Engineer: The target is shikimate kinase from Bacteroidota, with this sequence: MKIHFALTGFMGSGKTTIGKIIAQKSNVPFIDLDEYIEQRENKTINEIFLNGENYFRALETRYLKEILETPQSTVIALGGGTVCFNNNLQLIRQHAWLIALLPEITILTERLWKEKDKRPLLKNITSKDELAAFIEKKLKERMPFYMQADWIVS

The starting minibinder is: VKDPDDPETQRALMRQLRSIARALGVPEKEIAAAKDVDEAGLLVFRRAVELAEARGKAGLDSSKH

Co-folded model of the target and the binder:
């Protein structure tokens, strides 16, 4: 029986690291969806976004479907916004078991503050308070989708 | 996290994996017996497989609980 196990959550939630750990000792492939898209397109996510977000989201849905329809079990770390677009949430839940990793905002803030300079969306943020407000705003927008996961872990 | 071997990072990962295991219904004694992130990750995956097999047998009951 094949099992797709998908992880969603905001950036800094631990999706990729946790997903790799779960997959490694279970002898199933681990796939980071953003990395998969980059490899298949031979372009970075930022380069793909030069054609617009709708273009990226169409590719995201296409490659997501490709992975979910494979006969091989996988552990998939989704992009932070993947479940929010193109009815991807329904597609994922139809083919995979979906876990949302929702650490508290204080934890996300601490993790993302340490990574601030590596993330283009965060480079212009100048304080932890400003970062926490940014995270809270984005979580409010995305929370209705994360809450539809099969399991929600905080 | 750039340094996954950092003891603080390993403890945070362990807490997160234990929380996932609890959400999936892994018994507390099995969670306590897991000594590191590798054992905890295996518990999570094995339990996820059990749940998927059970829900597949239950058909369209759709209990997400």
């Amino acid at each position: 029986m094949k099992i797709h196990f998908a992880l969603t959550g905001f950036m800094g939630s631990g999706k990729t690291t946790i997903g790799k750990i779960i997959a490694q000792k279970s002898n199933v492939p681990f796939i980071d969806l953003d990395e998969y898209i980059e490899q298949r397109e031979n372009k970075t996510i930022n380069e793909i976004f030069l054609n617009g977000e709708n273009y990226f989201r169409a590719l995201e849905t296409r490659y997501l479907k490709e992975i979910l329809e494979t006969p091989q079990s996988t552990v998939i770390a989704l992009g932070g916004g993947t479940v929010c677009f193109n009815n991807n949430l329904q597609l994922i839940r139809q083919h995979a078991w979906l876990i949302a990793l929702l650490p508290e905002i204080t934890i996300l803030t601490e993790r993302l503050w340490k990574e601030k300079d590596k993330r283009p969306l965060l480079k212009n943020i100048t304080s932890k308070d400003e970062l926490a407000a940014f995270i809270e705003k984005k979580l409010k927008e995305r929370m209705p989708f994360y809450m539809q996961a099969d399991w929600i872990v905080s | 996290v750039k340094d996954p071997d950092d003891p603080e990072t390993q403890r945070a990962l362990m807490r997160q994996l234990r929380s996932i295991a609890r959400a999936l219904g892994v018994p507390e004694k099995e969670i306590a017996a897991a000594k590191d992130v590798d054992e905890a990750g295996l518990l999570v995956f094995r339990r996820a497989v059990e749940l998927a097999e059970a829900r597949g047998k239950a058909g369209l009951d759709s209990s997400k609980h």

All structures and binding outcomes here are computed predictions, not laboratory measurements.

Hypothetically, would glutamine in place of the binder's His65 make binding worse or better?

Analyst: Neither, by prediction. This last residue of the chain makes no lasting contact with the target in either form, so the starting design stays.

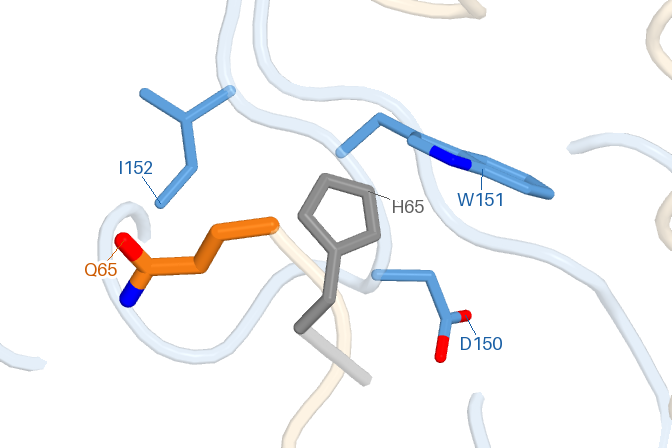
Glutamine in place of His65 near target Asp150, Trp151 and Ile152, with the old side chain gray, the new one orange and target residues blue. Each close-up shows one of several predicted models, with close polar atoms joined by dashes; only those that persist from model to model count as bonds in the text.

Engineer: Does arginine in place of Ile20, with aspartate in place of Arg55, weaken binding?

Analyst: Yes, greatly, in the model. Ile20, in the binder's first helix, rests against target Leu101 and Val153. The mutant binds in a different pose, with Arg20 against target Phe5 and hydrogen-bonded to Ser26, while position 55 loses target Trp97. A charge probably suits Ile20's greasy site poorly, though either mutation could be responsible.

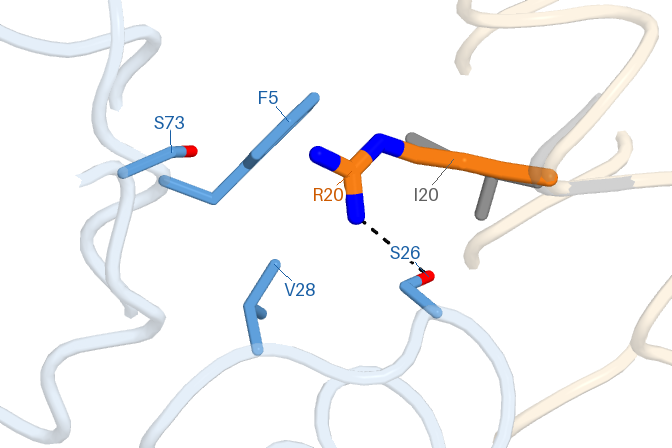
Arginine in place of Ile20, designs overlaid, with target Phe5, Ser26, Val28 and Ser73.

Engineer: Up, down, or flat: binding with lysine in place of Gln16?

Analyst: Down, the prediction says. Gln16, also in the first helix, hydrogen-bonds to the backbone of target Ser13 and leans on Ile18. With lysine the binder shifts, and position 16 meets target Phe5 instead. The amide may help fix the pose.

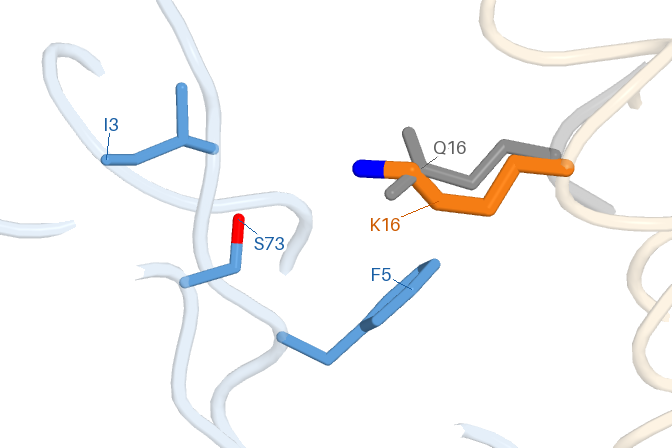
Lysine in place of Gln16, designs overlaid, with target Ile3, Phe5 and Ser73.

Engineer: Will glycine in place of Phe45, with lysine in place of Ala48, let the binder engage more strongly?

Analyst: Yes, more strongly as modelled, and this becomes the best design so far. Both sit in the third helix. Phe45 covered target Ile22, Ser26, Val28 and Val75, whereas glycine only grazes that area. Ala48 touched just target Phe5; lysine also reaches Ser26 and Val75 and hydrogen-bonds to Ser73 and the Ile3 backbone.

Elsewhere, binder Asp38 now forms a salt bridge with target Lys25, and binder Ala23 gains a backbone hydrogen bond to target Trp151. Removing the ring may make room for lysine, but neither mutation can take the credit alone.

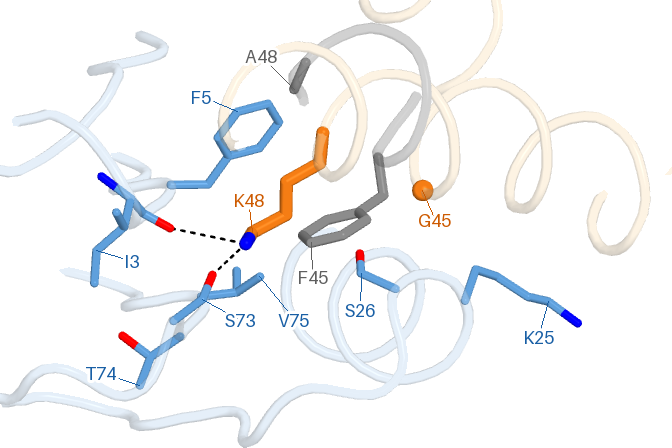
Glycine in place of Phe45 and lysine in place of Ala48, with target Ile3, Phe5, Ser26, Ser73 and Val75.

Engineer: On this new background, is the mutant with glutamine in place of His65 worse than the best design so far?

Analyst: No, it is predicted to be equivalent. The tail still has no stable hold on the target, and histidine stays.

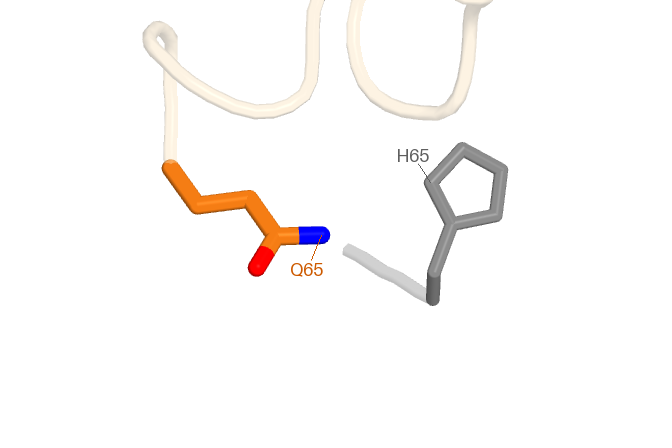
Glutamine in place of His65, designs overlaid, with no target residue close enough to draw.

Engineer: In which direction does isoleucine in place of Gln16 push binding?

Analyst: Steeply downward, as computed. Isoleucine's side chain cannot hydrogen-bond to target Ser13, and in a changed pose it lies against target Ile22, Ile99 and Val153. Both a charged and a greasy replacement displace the binder, which suggests that glutamine's particular contact matters.

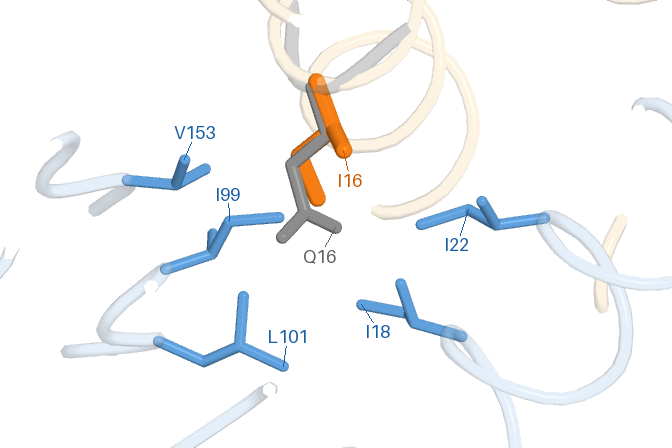
Isoleucine in place of Gln16, designs overlaid, with target Ile18, Ile22, Ile99 and Val153.

Engineer: Would threonine in place of Ala52 make binding worse or better?

Analyst: Better, by prediction, making this the best design so far. Ala52, in the third helix, had no persistent contact on this background. Threonine reaches target Ile3 and Phe5, so its small branch plausibly fills a gap. Binder Leu51 also gains a backbone hydrogen bond to target Trp97, and binder Lys48 trades target Val75 for Ile22.

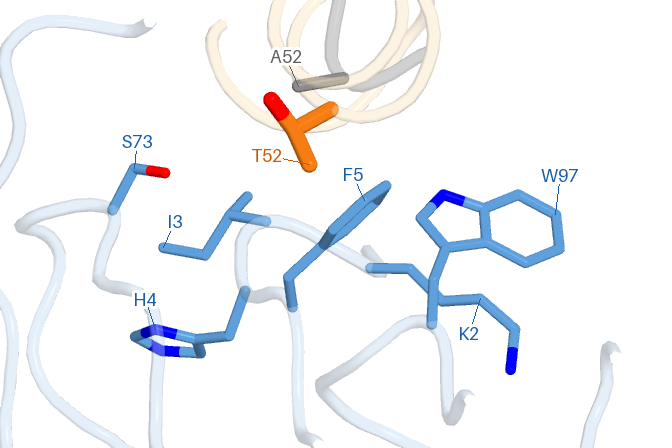
Threonine in place of Ala52, with target Ile3, Phe5 and Trp97.

Engineer: Does leucine in place of Asp38, with histidine in place of Leu51, weaken binding?

Analyst: Yes, severely in the model, which cannot place the mutant reliably. Leucine cannot keep Asp38's salt bridge to target Lys25, and histidine brings polarity where Leu51 nestles among target Phe5, Trp97 and Trp151. Either could be costly.

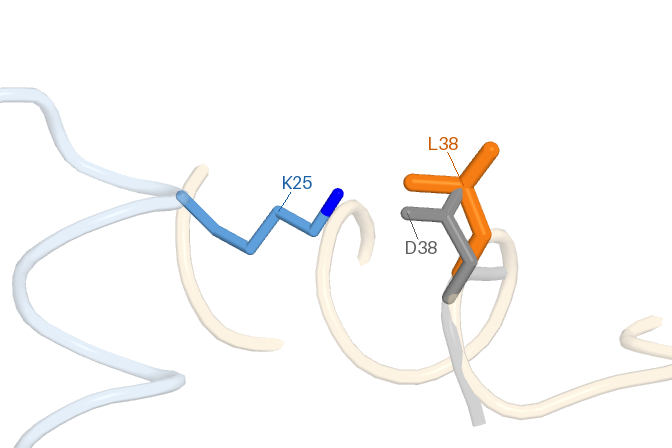
Leucine in place of Asp38, overlaid on the earlier pose, with target Lys25.

Engineer: Up, down, or flat: proline in place of Gly45, with tyrosine in place of Leu60?

Analyst: Predicted binding is far down, with no dependable pose. Gly45 skims target Ile22, Lys25 and Ser26, while Leu60 has no regular contact. Proline lacks the backbone hydrogen a helix needs and may distort the third helix, although tyrosine's share is unknown.

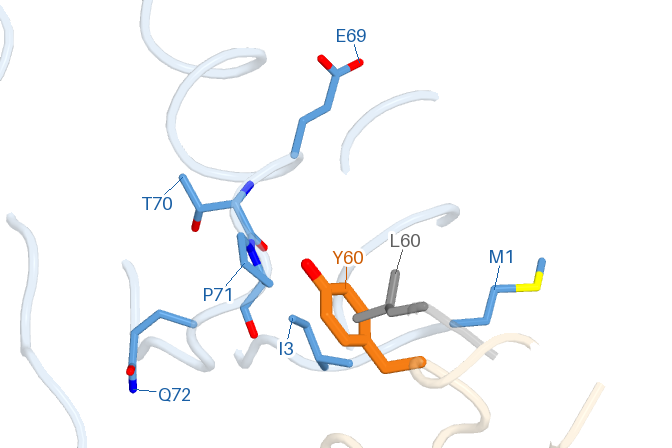
Tyrosine in place of Leu60, overlaid on the earlier pose, with target Met1, Ile3 and Glu69 through Gln72.

Engineer: Will methionine in place of Gln16, with lysine in place of Leu51, strengthen engagement?

Analyst: No, the expected binding is much weaker, and the pose is uncertain. Methionine removes the amide that bonds to target Ser13, and lysine brings a charge to the aromatic patch around target Trp97. Both are plausible causes.

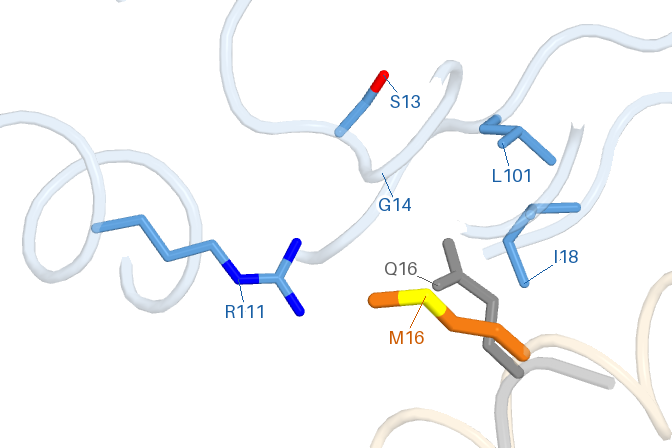
Methionine in place of Gln16, overlaid on the earlier pose, with target Ser13, Gly14 and Ile18.

Engineer: Is the mutant with valine in place of Ile20 and isoleucine in place of Ala23 worse than the best design so far?

Analyst: No, it is computed to be about equal, and is not kept. The shorter Val20 loses target Ile18 and Leu101 but retains Val153. Ile23 keeps the backbone bond to target Trp151 and adds contact with Val153. The hydrophobic gain may offset the loss.

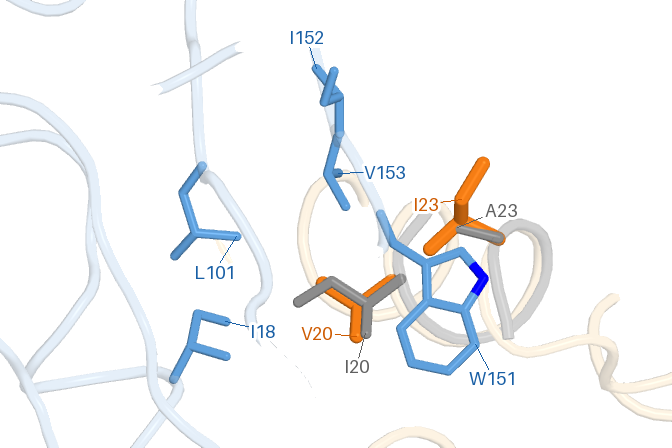
Valine in place of Ile20 and isoleucine in place of Ala23, with target Ile18, Leu101, Trp151 and Val153.

Engineer: Which way does leucine in place of Asp38 push binding by itself?

Analyst: Sharply downward in the prediction, with no trustworthy pose. Losing the carboxylate that pairs with target Lys25 is the likely reason. This mutation suffices for a large drop, so the earlier pairing says little about histidine at binder position 51.

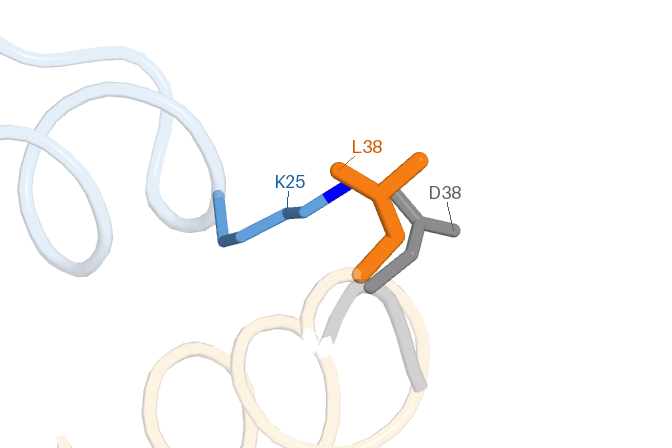
Leucine alone in place of Asp38, overlaid on the earlier pose, with target Lys25.

Engineer: Would arginine in place of Ser63 make binding worse or better?

Analyst: Neither, as modelled. Both residues stay clear of the target in the binder's tail, so the charge finds no steady partner there. Serine stays.

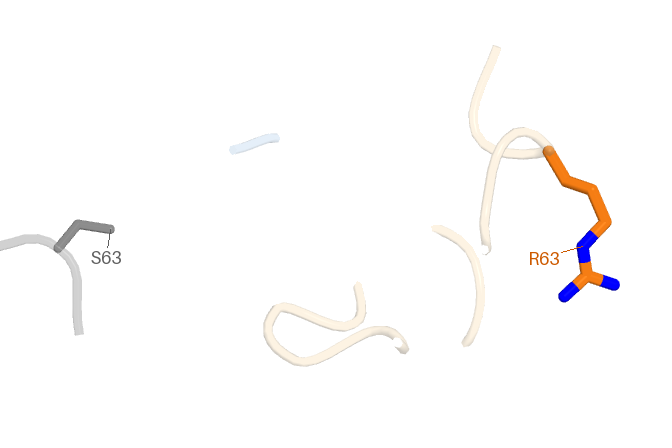
Arginine in place of Ser63, designs overlaid, with no target residue close enough to draw.

Engineer: Does alanine in place of Leu17, with threonine in place of Val49, weaken binding?

Analyst: Yes, the model says it does. Leu17 lies against target Ile18 and Ile21, whereas alanine only brushes Ile18. Position 49 also loosens its contact with target Ser26. Lost hydrophobic packing probably contributes, but the two effects cannot be separated.

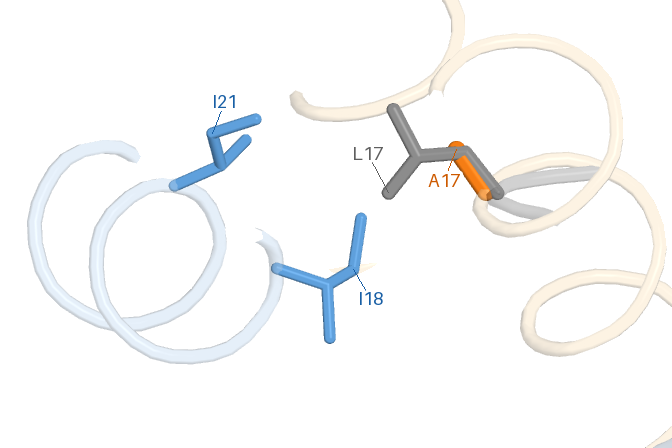
Alanine in place of Leu17, with target Ile18 and Ile21.

Engineer: Up, down, or flat: isoleucine in place of Val37, with methionine in place of Leu60?

Analyst: Flat, by prediction. Position 37 just grazes target Ile21 either way, and position 60 remains out of contact. Neither mutation is kept.

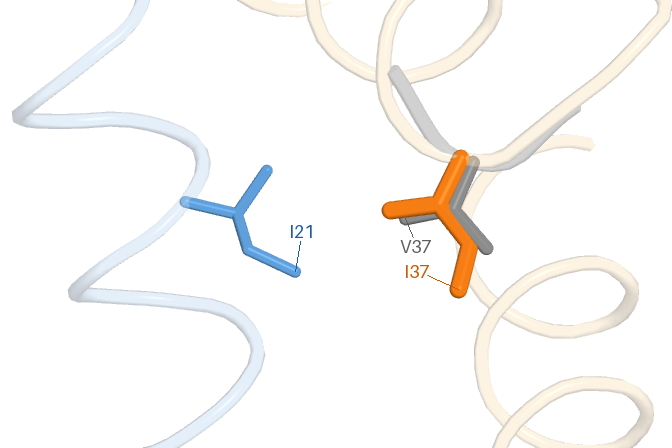
Isoleucine in place of Val37, with target Ile21.

Engineer: Will methionine in place of the binder's Lys2 strengthen engagement?

Analyst: No, the computed strength is about the same, so lysine stays. It has no lasting contact from the opening loop, and methionine adds only a glancing touch on target Arg111.

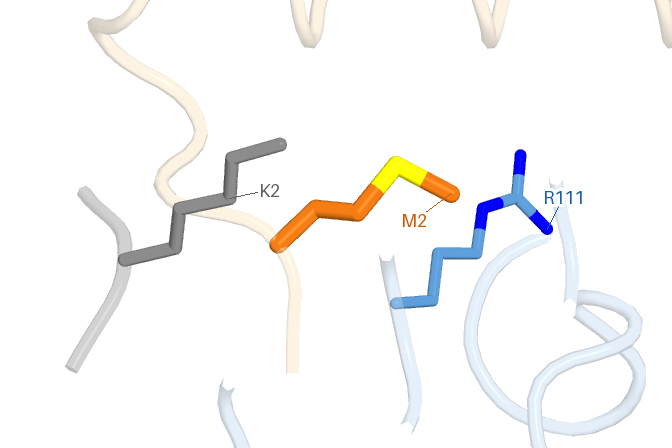
Methionine in place of Lys2, designs overlaid, with target Arg111.

Engineer: Is the mutant with alanine in place of both Lys48 and Thr52 worse than the best design so far?

Analyst: Yes, it is predicted to be worse. Ala48 keeps target Phe5 but loses Ile22 and the hydrogen bond to Ser73. Ala52 makes only faint contacts, and binder Leu51 loses its backbone bond to target Trp97. This agrees with threonine's earlier gain, without isolating lysine's contribution.

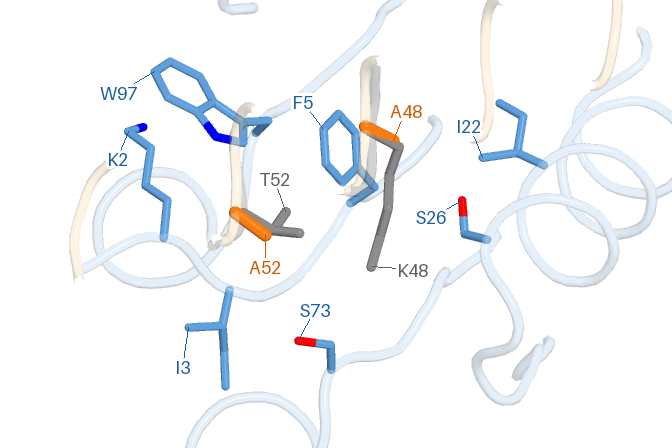
Alanine in place of Lys48 and Thr52, with target Ile3, Phe5, Ile22, Ser73 and Trp97.

Engineer: In which direction does serine in place of Val1 push binding?

Analyst: Nowhere; modelled binding stays put. The binder's first residue does not settle against the target in either form, and valine remains.

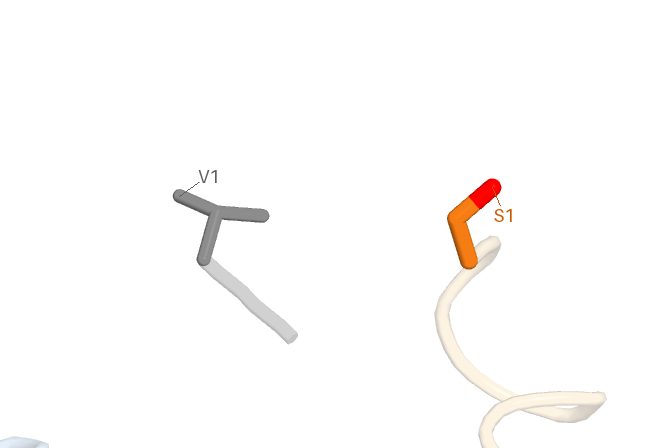
Serine in place of Val1, designs overlaid, with no target residue close enough to draw.

Engineer: Would lysine in place of Ile20, with isoleucine in place of Arg55, make binding worse or better?

Analyst: Far worse, by prediction, with no reliable placement. Arg55 has no steady contact by now, whereas Ile20 sits among target Ile18, Leu101 and Val153. Burying a charge there is the likelier problem, though both mutants with a charge at 20 also change position 55.

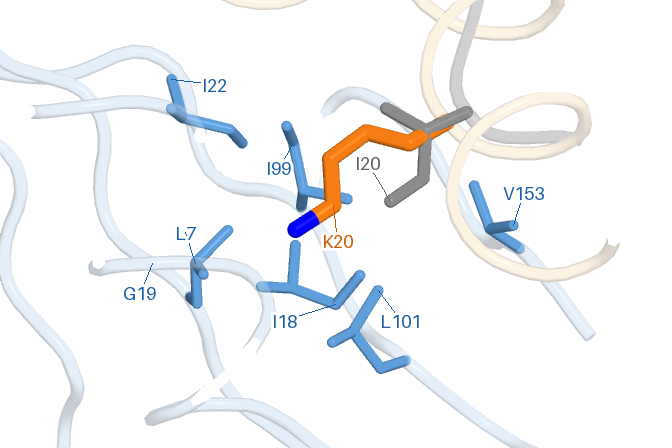
Lysine in place of Ile20, overlaid on the earlier pose, with target Ile18, Ile22, Leu101 and Val153.

Engineer: Which design comes out best overall?

Analyst: The one carrying Gly45, Lys48 and Thr52. It is predicted to bind far better than the start, with a confidently modelled interface: VKDPDDPETQRALMRQLRSIARALGVPEKEIAAAKDVDEAGLLVGRRKVELTEARGKAGLDSSKH

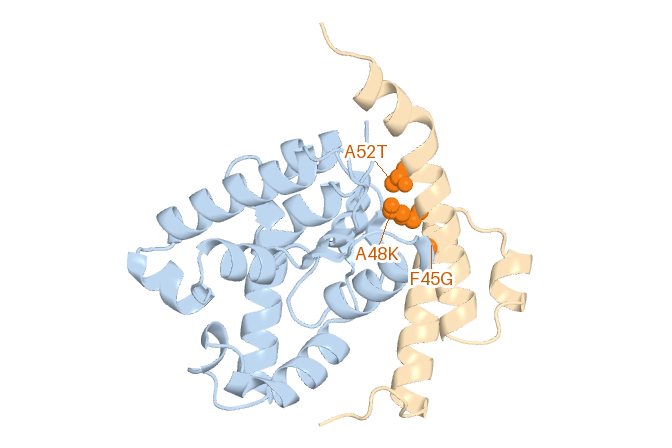
The whole final complex, target pale blue and binder pale orange, with side chains that differ from the start as orange spheres.

Engineer: What does this target want from a binder?

Analyst: The predictions favor hydrophobic contact from two helices, held in place by a few polar bonds. In the binder's first helix, Leu13, Leu17 and Ile20 cover target Ile18, Ile21, Leu101 and Val153, and Ala23 and Leu24 meet target Trp151. Position 16 favors glutamine, bonded to the target's Ser13 backbone.

In the third helix, they favor aspartate at 38 opposite target Lys25, and glycine at 45 together with lysine at 48, whose chain crosses target Phe5 and bonds to Ser73. Leucine at 51 fits the target's aromatic patch, and threonine at 52 reaches target Ile3 and Phe5.

They argue against replacing Gln16 or swapping Asp38 for a greasy residue. On evidence from paired mutations only, they also disfavor charge at 20 or 51, proline at 45 and trimming Leu17. The mutations tried at the chain ends offer no predicted gain.